Design review of an antibody Fv against bacterial tail protein X

Target, tail protein X: MTQAYLEHITKPGERWDLIAYRYYGNAKLLHHILKANPNMLCNPDRPVPLILEPGITLRIPVLEQAQIEAVRLPPWKQGAT

Starting Fv: VH: QVQLVQSGAEVKKPGSSVKVSCKASGGTDIIFYISWVRQAPGQGLEWMGWILAMLDEINYAQKFQGRVIITADESSNTAYMELNSLKSEDTAVYYCAKTTVFNWDYYSAGSGEIKQIWGQGTMVTVSS VL: DIVLTQTPLSLPVSLGDQASISCRSSQSLLDSNGNNWLHWYLQKPGQSPKLLIYKASNRASGVPDRFSGSGSGTDFTLKISRVEAEDLGVYFCSQSLNNNSKTFGAGTKLELK

Co-folded model of the target and the binder:
């Protein structure tokens, strides 16, 4: 099964969490973007800056609407179907 | 307030295995590293490996490749280190350490402080 | 593996003394961006290690300014301007230049004469 991706080229001052908010409506989904861009990770002693340098190309995985909406639901409504 | 609490001391026979747990509590980080480091009595520190919990990215030190299994259970915020085929030279205190992936301080961009919290250690004694 | 050699292995001091600990790396720890991936840890008796200095010269949060780190490439130094009782313990240097390899020096025990 092939994962679909969009390309996002960073502009000055962009943040990982706000990019996730732009594409998914939820900043907490940023781990999907991080997993899709493993070259941005290093090791435990080298934290990733929250603010990205401009001109970086990020792969943005296309999430299914159910994945996005399940995160938005209150806990008691998740899994109702 | 973030804390790491490790499982209690263990006494093991050669050839057996040990599984040490490391439970994180009080944190708000979604994505973080858990590293494992050991210290034999009177000796220095030795890195064993790390896991990036949410992403299931795992790295082992070459010395321990094939004997160590590092895992994490996101639902309980607990990481595990299992060391197999124990020998007397594996007698040591085993530590876990949590490190954040992101520096959330805007002014830290590009200069990032290493923010790290250690568990209390777990003594594992291997004796025949 | 990158080998870190600390000297001295034992450093007896009186309170108020200046202390100096050396760490030498078998390879340069300076990356192409100008960062030295050398860190200092203090392990007090009966406690877990704690990060003291990161990237050669940056004090971690809560570390007193009597601690300073210096050096570049292969030679690094930790200095304590006036040793206090809470500074006693074992000091380790550590390197994290490569993503899947981390090593520690053998340690320097700072102890009262």
């Amino acid at each position: 099964m092939t994962q679909a991706y969009l390309e996002h080229i960073t502009k000055p001052g962009e943040r990982w969490d706000l990019i996730a908010y732009r594409y998914y409506g939820n900043a907490k989904l940023l781990h999907h973007i991080l997993k899709a861009n493993p070259n941005m990770l290093c090791n435990p002693d080298r934290p990733v800056p929250l603010i990205l340098e401009p001109g970086i190309t990020l792969r943005i995985p296309v999430l299914e609407q159910a994945q996005i909406e399940a995160v938005r639901l209150p806990p008691w409504k998740q899994g109702a179907t | 307030q973030v804390q790491l609490v490790q499982s209690g001391a263990e006494v093991k026979k050669p050839g057996s295995s040990v599984k040490v747990s490391c439970k994180a509590s009080g944190g708000t980080d979604i994505i973080f590293y858990i590293s494992w480091v050991r210290q034999a009595p009177g000796q220095g520190l030795e890195w064993m490996g790390w896991i990036l919990a949410m992403l299931d990215e795992i790295n082992y030190a070459q010395k321990f490749q094939g004997r160590v299994i590092i895992t994490a259970d996101e639902s309980s915020n607990t990481a595990y280190m299992e060391l197999n085929s124990l020998k007397s030279e594996d007698t040591a205190v085993y530590y876990c350490a949590k490190t954040t992936v992101f520096n959330w301080d805007y002014y830290s961009a590009g200069s990032g402080e290493i923010k790290q919290i250690w568990g209390q250690g777990t003594m594992v004694t291997v004796s025949s | 593996d990158i080998v870190l050699t600390q000297t001295p292995l034992s450093l007896p001091v009186s309170l108020g003394d200046q202390a100096s600990i050396s760490c030498r790396s078998s390879q340069s720890l300076l990356d192409s961006n100008g960062n030295n991936w050398l860190h200092w840890y203090l392990q007090k008796p009966g406690q877990s290690p704690k990060l003291l200095i990161y990237k050669a010269s940056n004090r971690a949060s809560g570390v007193p300014d009597r601690f300073s780190g210096s050096g570049s490439g292969t030679d690094f130094t930790l200095k304590i301007s006036r040793v206090e009782a809470e500074d006693l313990g074992v000091y380790f240097c550590s390197q994290s230049l490569n993503n899947n390899s981390k090593t520690f020096g053998a340690g320097t025990k700072l102890e009262l004469k």

The site joins a helical patch around target Trp16, Leu30, Leu34 and Leu41 to a proline-rich loop from Cys42 to Leu52. Binder residues are marked HC (heavy chain) or LC (light chain), and unmarked residues are the target's. Numbering runs sequentially along each chain. All structures and binding effects here are computed predictions, not experimental findings.

Trial 1 is HC Thr99Ser + Phe102Glu. The threonine touches Pro44, and the phenylalanine lies against Trp16, Leu30, Leu34, Val48 and Leu50. Predicted affinity improves over the start, making this the working design. The serine hydrogen-bonds to the Pro44 backbone, while the glutamate finds no lasting partner. The pose shifts, bringing HC Ile30 and HC Ile31 onto part of the vacated patch, which may compensate for the lost ring.

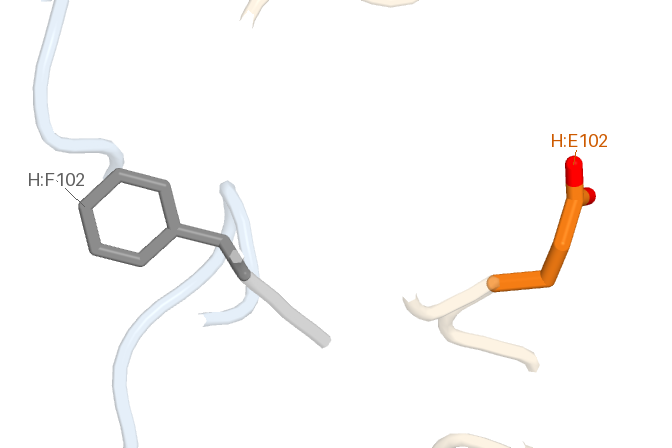
HC Phe102Glu, old side chain gray and new orange, with no target residue (otherwise blue) near enough to draw. These views use one predicted model apiece and draw its polar contacts as dashes; the text goes by what most predictions agree on, which may be fewer bonds.

Trial 2 is HC Glu57Lys + HC Val101Lys + LC Asn99Asp. The glutamate touches Leu41, the valine meets Pro47 and Pro49, and the asparagine hydrogen-bonds to Asn43. The predicted binding call is greatly weakened relative to the working design. HC Lys57 leaves Leu41, HC Lys101 keeps only Pro47, and LC Asp99 touches Asn43 without the bond. Any of these losses could contribute.

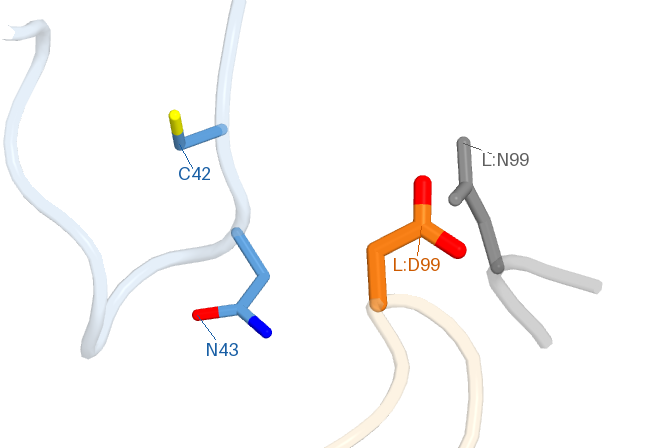
LC Asn99Asp beside target Cys42 and Asn43.

Trial 3 is HC Ile30Leu + Leu55Ile + Val101Lys. The isoleucine touches target Leu30 and Leu50; the leucine, His31, Leu34, Lys35 and Leu41; the valine, Pro47 and Pro49. Per the model, the set probably boosts affinity, and it is kept. HC Leu30 now meets Asp17 and Leu50, the other two retain their partners, and HC Met54 gains His31. Altered branching may improve the fit against the helices.

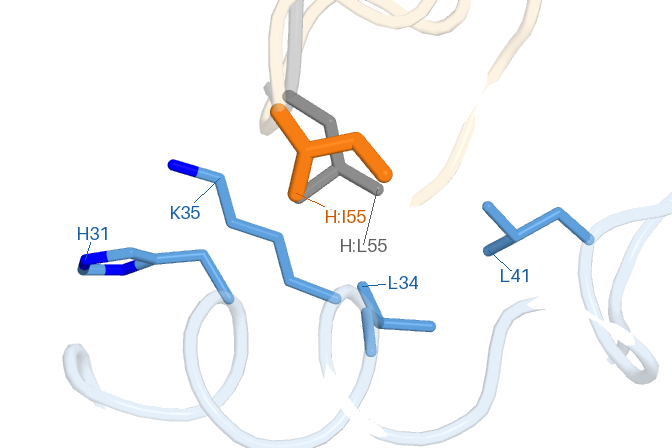
HC Leu55Ile with target His31, Leu34, Lys35 and Leu41.

Trial 4 is HC Leu52Tyr + LC Asp31Asn + LC Ser96Gln. The leucine rests on Leu41, the aspartate grazes Arg46, and the serine hydrogen-bonds to Asp45 and, through its backbone, Arg46. This binder is predicted to grip far worse. No reliable pose emerges, so crowding by the larger tyrosine or glutamine is only a guess.

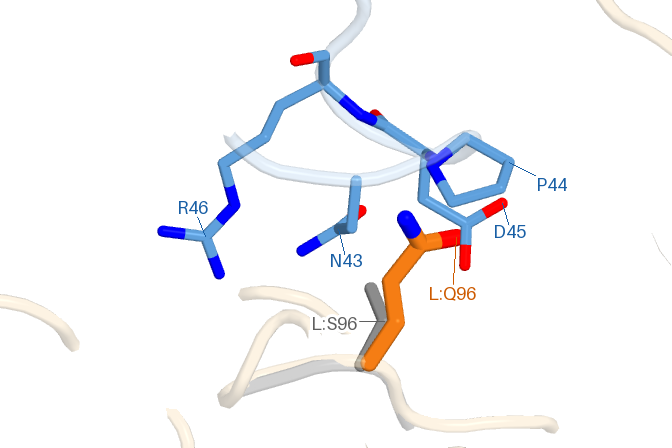
LC Ser96Gln overlaid on the earlier pose, near target Asp45 and Arg46.

Trial 5 is HC Glu57Lys + Gly112Gln. The glutamate touches Leu41, and the glycine has no stable contact. Computed affinity diminishes sharply. Neither new residue engages the target, and hydrogen bonds to Ile51 and Arg46 disappear elsewhere. The charge reversal, shared with trial 2, is the likelier cause.

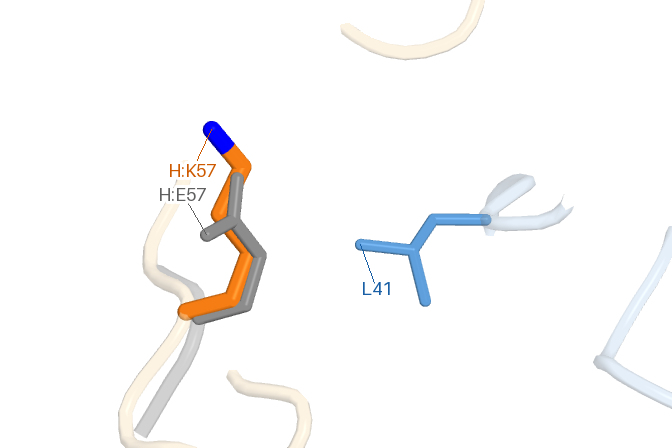
HC Glu57Lys with target Leu41.

Trial 6 is HC Met54Ile + Lys101Val. The methionine touches target Leu30 and His31, the lysine Pro47 and Pro49. The modelled binding call is essentially unchanged, and the working design stays. HC Ile54 trades His31 for Leu34, and valine covers both prolines, suggesting that this contact needs no charge.

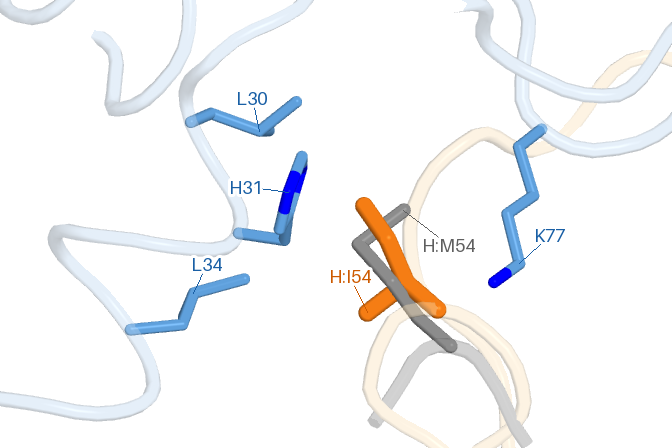
HC Met54Ile with target Leu30, His31 and Leu34.

Trial 7 is HC Tyr33Ser + Gly110Glu. The tyrosine hydrogen-bonds to the backbones of Leu41 and Val48 and lies against Asn43, Pro44 and Pro47; the glycine skims Pro49, Ile51 and Glu53. Per the model, the pair probably lowers affinity greatly. The binder cannot be placed confidently, plausibly because serine is too short to bridge the loop.

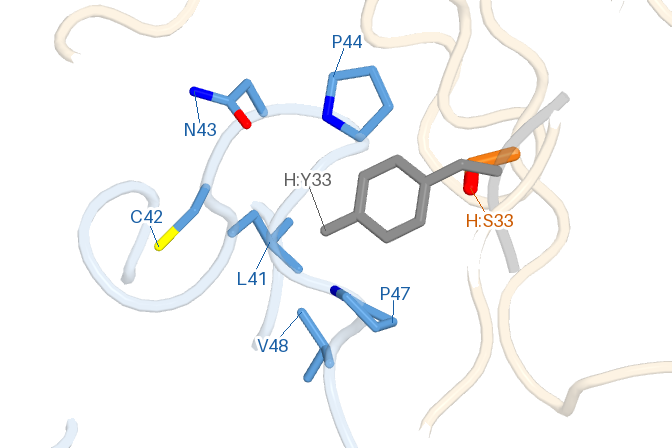
HC Tyr33Ser with target Leu41, Pro44, Pro47 and Val48.

Trial 8 is HC Ala53Val + Thr100Ser + Gly112Gln. Only the threonine reaches the target, brushing Pro47. This binder is expected to grip better, and all three mutations carry forward. The serine still brushes Pro47 and the others form no steady contact, so the contacts leave the gain unexplained.

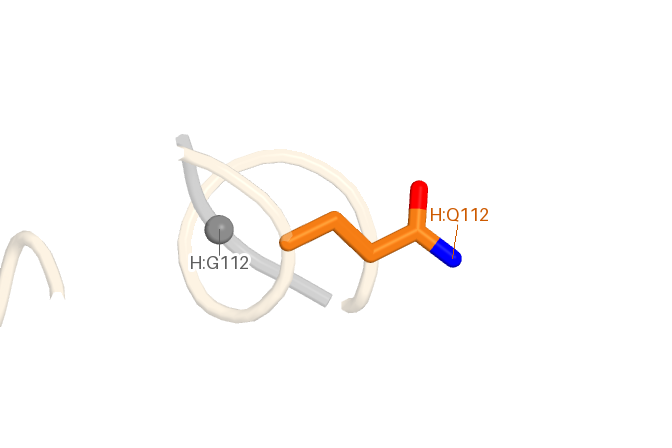
HC Gly112Gln, with no target residue near enough to draw.

Trial 9 is HC Tyr33Asn + Ser35Pro. The tyrosine bridges Leu41 and Val48, and the serine grazes Pro44. Predicted affinity falls far below the working design's, and the pose is unresolved. Losing the ring could be responsible, as could proline distorting the binder's strand.

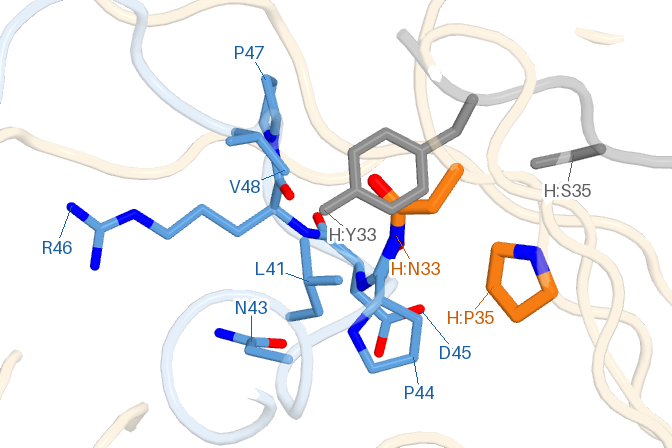
HC Tyr33Asn + Ser35Pro with target Leu41, Pro44 and Val48.

Trial 10 is HC Leu30Tyr + Ser100Glu. The leucine now touches target Asp17 and Leu30, and the serine brushes Pro47. The predicted binding call is weakened. Tyrosine only skims the leucine's partners, glutamate stays marginal, and HC Ile31 loses Leu50. The ring may fit this spot less well than an aliphatic chain.

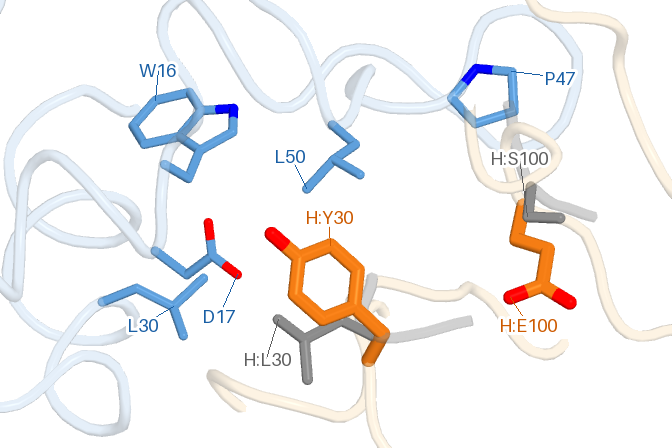
HC Leu30Tyr + Ser100Glu with target Asp17, Leu30 and Pro47.

Trial 11 is HC Ile55Glu + HC Tyr106Ser + LC Asn99Val. The isoleucine sits against His31, Leu34, Lys35 and Leu41, the tyrosine grazes Gly13 and Ile51, and the asparagine hydrogen-bonds to Asn43 and the Cys42 backbone. Per the model, affinity probably drops steeply. No trustworthy pose results, but a charge beside leucines and the loss of the bonding amide are both plausible costs.

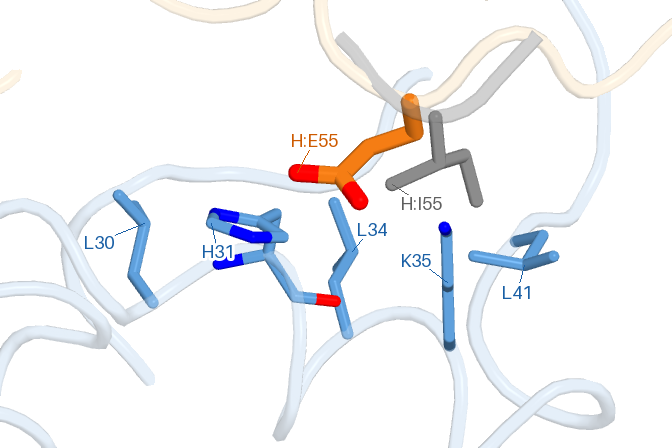
HC Ile55Glu overlaid on the earlier pose, near target Leu34, Lys35 and Leu41.

Trial 12 is HC Ile31Phe + Ile114Arg. HC Ile31 nestles among target Trp16, Leu30, Leu34, Val48 and Leu50, while HC Ile114 touches Asp45 and Pro47. The modelled grip is much worse. Phenylalanine keeps only Leu34 and Val48, suggesting a shape mismatch, and arginine hardly meets either partner despite Asp45's opposite charge. Light-chain bonds to Asn43 and Arg46 also go.

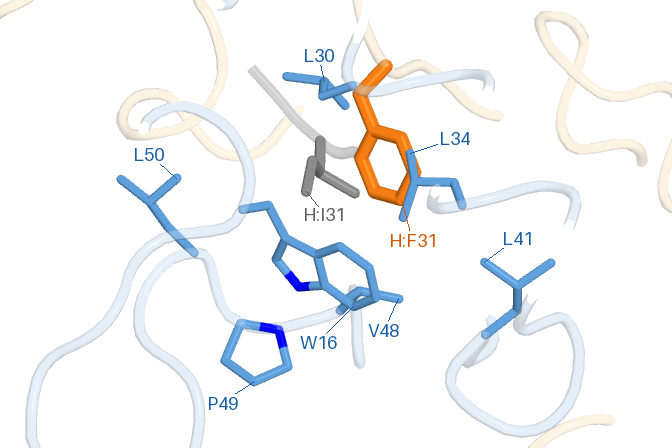
HC Ile31Phe with target Trp16, Leu30, Leu34, Val48 and Leu50.

Trial 13 is HC Tyr33Leu + HC Ile55Thr + LC Trp37Leu. The tyrosine bridges the loop, the isoleucine lies on the helical patch, and the framework tryptophan rests against Arg46. Computed affinity is greatly diminished, with no dependable pose. Leucine cannot supply the tyrosine's hydrogen bonds, though lost packing at the other positions may also matter.

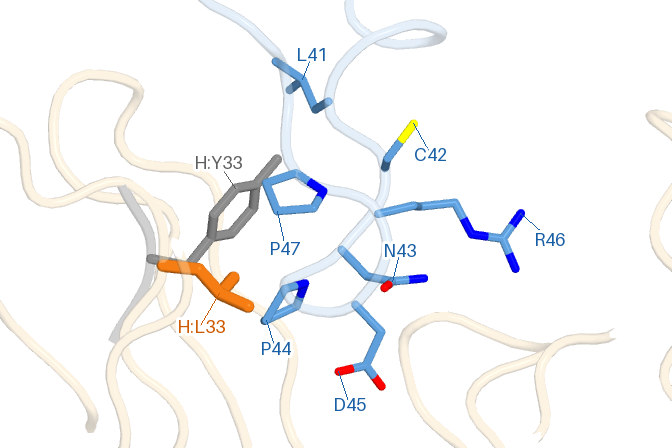
HC Tyr33Leu overlaid on the earlier pose, along target Leu41 to Pro47.

Trial 14 is HC Leu30His + Asn103Met + Trp104Met. The leucine touches target Asp17 and Leu30, the asparagine grazes Ile51, and the tryptophan has no lasting contact. The predicted call is weaker binding. HC Met103 settles against Ile51, but HC His30 disengages and HC Ile31 loses Leu50. As in trial 10, replacing the leucine may unsettle its neighbor.

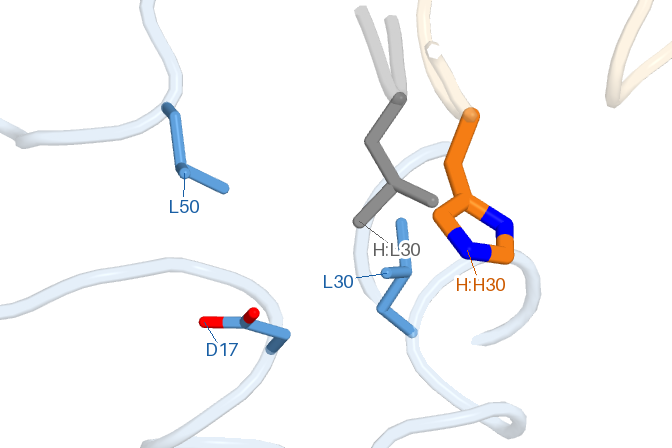
HC Leu30His with target Asp17, Leu30 and Leu50.

Trial 15 is HC Ile31Val + LC Asp31Lys. The isoleucine fills the hydrophobic patch, and the aspartate lightly touches Arg46. Per the model, the pair probably lowers affinity severely. Valine, one carbon smaller, keeps only Leu34, and lysine has no stable contact. Both lost packing and repulsion from Arg46 are plausible.

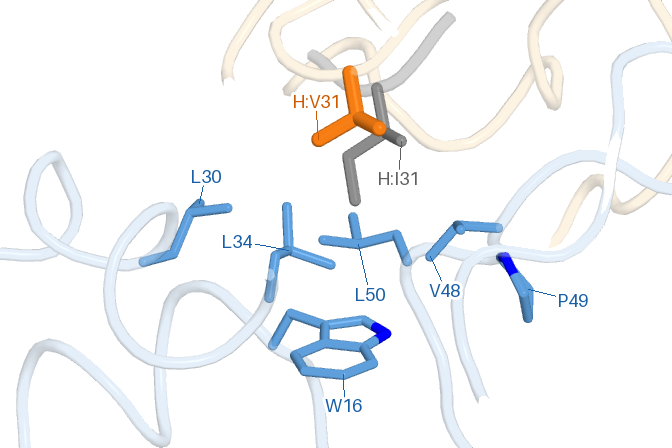
HC Ile31Val with target Trp16, Leu30, Leu34, Val48 and Leu50.

Trial 16 is HC Ser35Pro + LC Ser96Thr. The first serine grazes Pro44, and the second bonds to Asp45 and Arg46. This binder is expected to grip far worse, and its placement is uncertain. Proline may strain the backbone, or threonine's methyl may crowd Asp45; neither is tested alone.

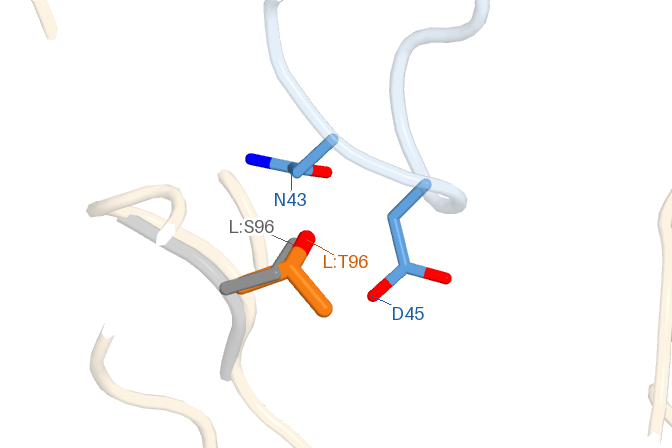
LC Ser96Thr overlaid on the earlier pose, near target Asn43 and Asp45.

Trial 17 is HC Ile31Lys + Lys101Val. The isoleucine occupies the hydrophobic patch, and the lysine lies along Pro47 and Pro49. Predicted affinity diminishes sharply, leaving no convincing pose. Since HC Val101 is tolerated in trial 6, a charge forced into the patch is the likely cause.

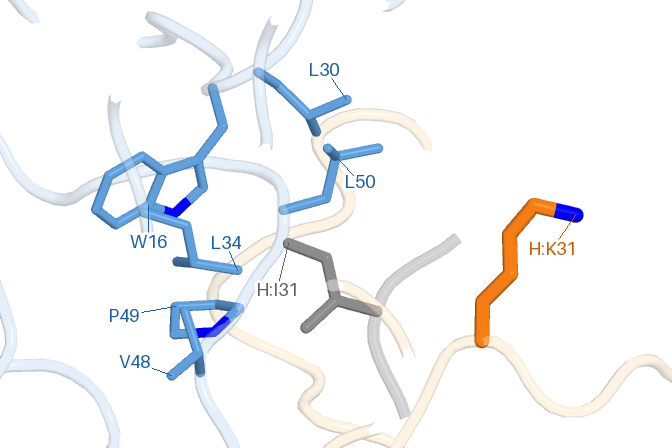
HC Ile31Lys overlaid on the earlier pose, near target Trp16, Leu34 and Val48.

Trial 18 is HC Met54Ile + Ile114Phe. The methionine touches target Leu30 and His31, the isoleucine Asp45 and Pro47. The predicted binding call is improved, and both are kept. HC Ile54 meets target Leu30 and Leu34, while HC Phe114 retains Asp45 and Pro47. Given trial 6's neutral result, a ring against proline may be what helps, although no variant isolates it.

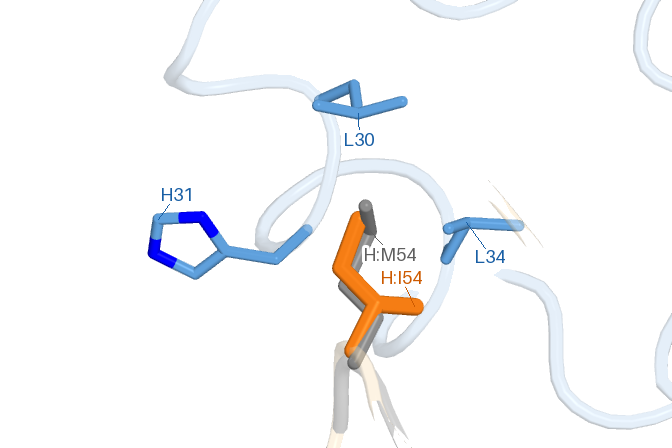
HC Met54Ile with target Leu30, His31 and Leu34.

The trial 18 design is the best overall and is predicted to bind far better than the start. It carries HC Ile30Leu + Ala53Val + Met54Ile + Leu55Ile + Thr99Ser + Thr100Ser + Val101Lys + Phe102Glu + Gly112Gln + Ile114Phe, with the light chain unchanged. In this complex, HC Gln112 also hydrogen-bonds to the backbones of Leu50 and Ile51.

Final Fv: VH: QVQLVQSGAEVKKPGSSVKVSCKASGGTDLIFYISWVRQAPGQGLEWMGWILVIIDEINYAQKFQGRVIITADESSNTAYMELNSLKSEDTAVYYCAKSSKENWDYYSAGSQEFKQIWGQGTMVTVSS VL: DIVLTQTPLSLPVSLGDQASISCRSSQSLLDSNGNNWLHWYLQKPGQSPKLLIYKASNRASGVPDRFSGSGSGTDFTLKISRVEAEDLGVYFCSQSLNNNSKTFGAGTKLELK

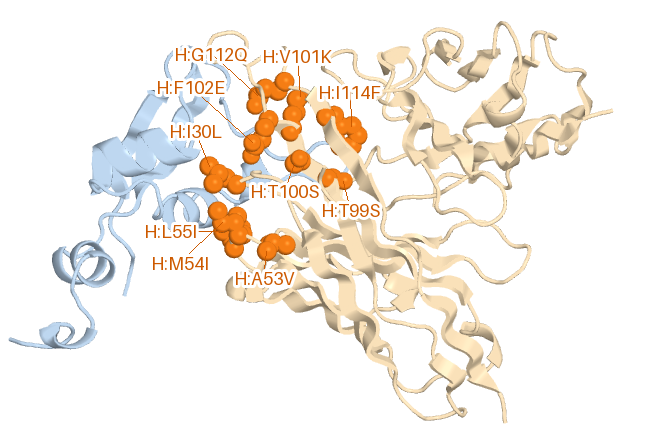
The final complex, target pale blue and binder pale orange, with changed side chains as orange spheres.

On this target's hydrophobic patch, the predictions favor branched aliphatic side chains: HC Ile31 at the center, supported by HC Leu30, HC Ile54 and HC Ile55. Along the loop, they favor HC Tyr33 bridging backbone groups, small polar HC Ser99 at Pro44, and aromatic HC Phe114 at Pro47. They also favor retaining the light chain's polar contacts, with LC Ser96 and LC Lys102 at Asp45 and LC Asn99 at Asn43. The changes to avoid, all inferred from combined mutations, are replacing HC Tyr33 or HC Ile31, rings at HC 30, polar residues at HC 55, lysine at HC 57, proline at HC 35, and extra bulk at LC 96.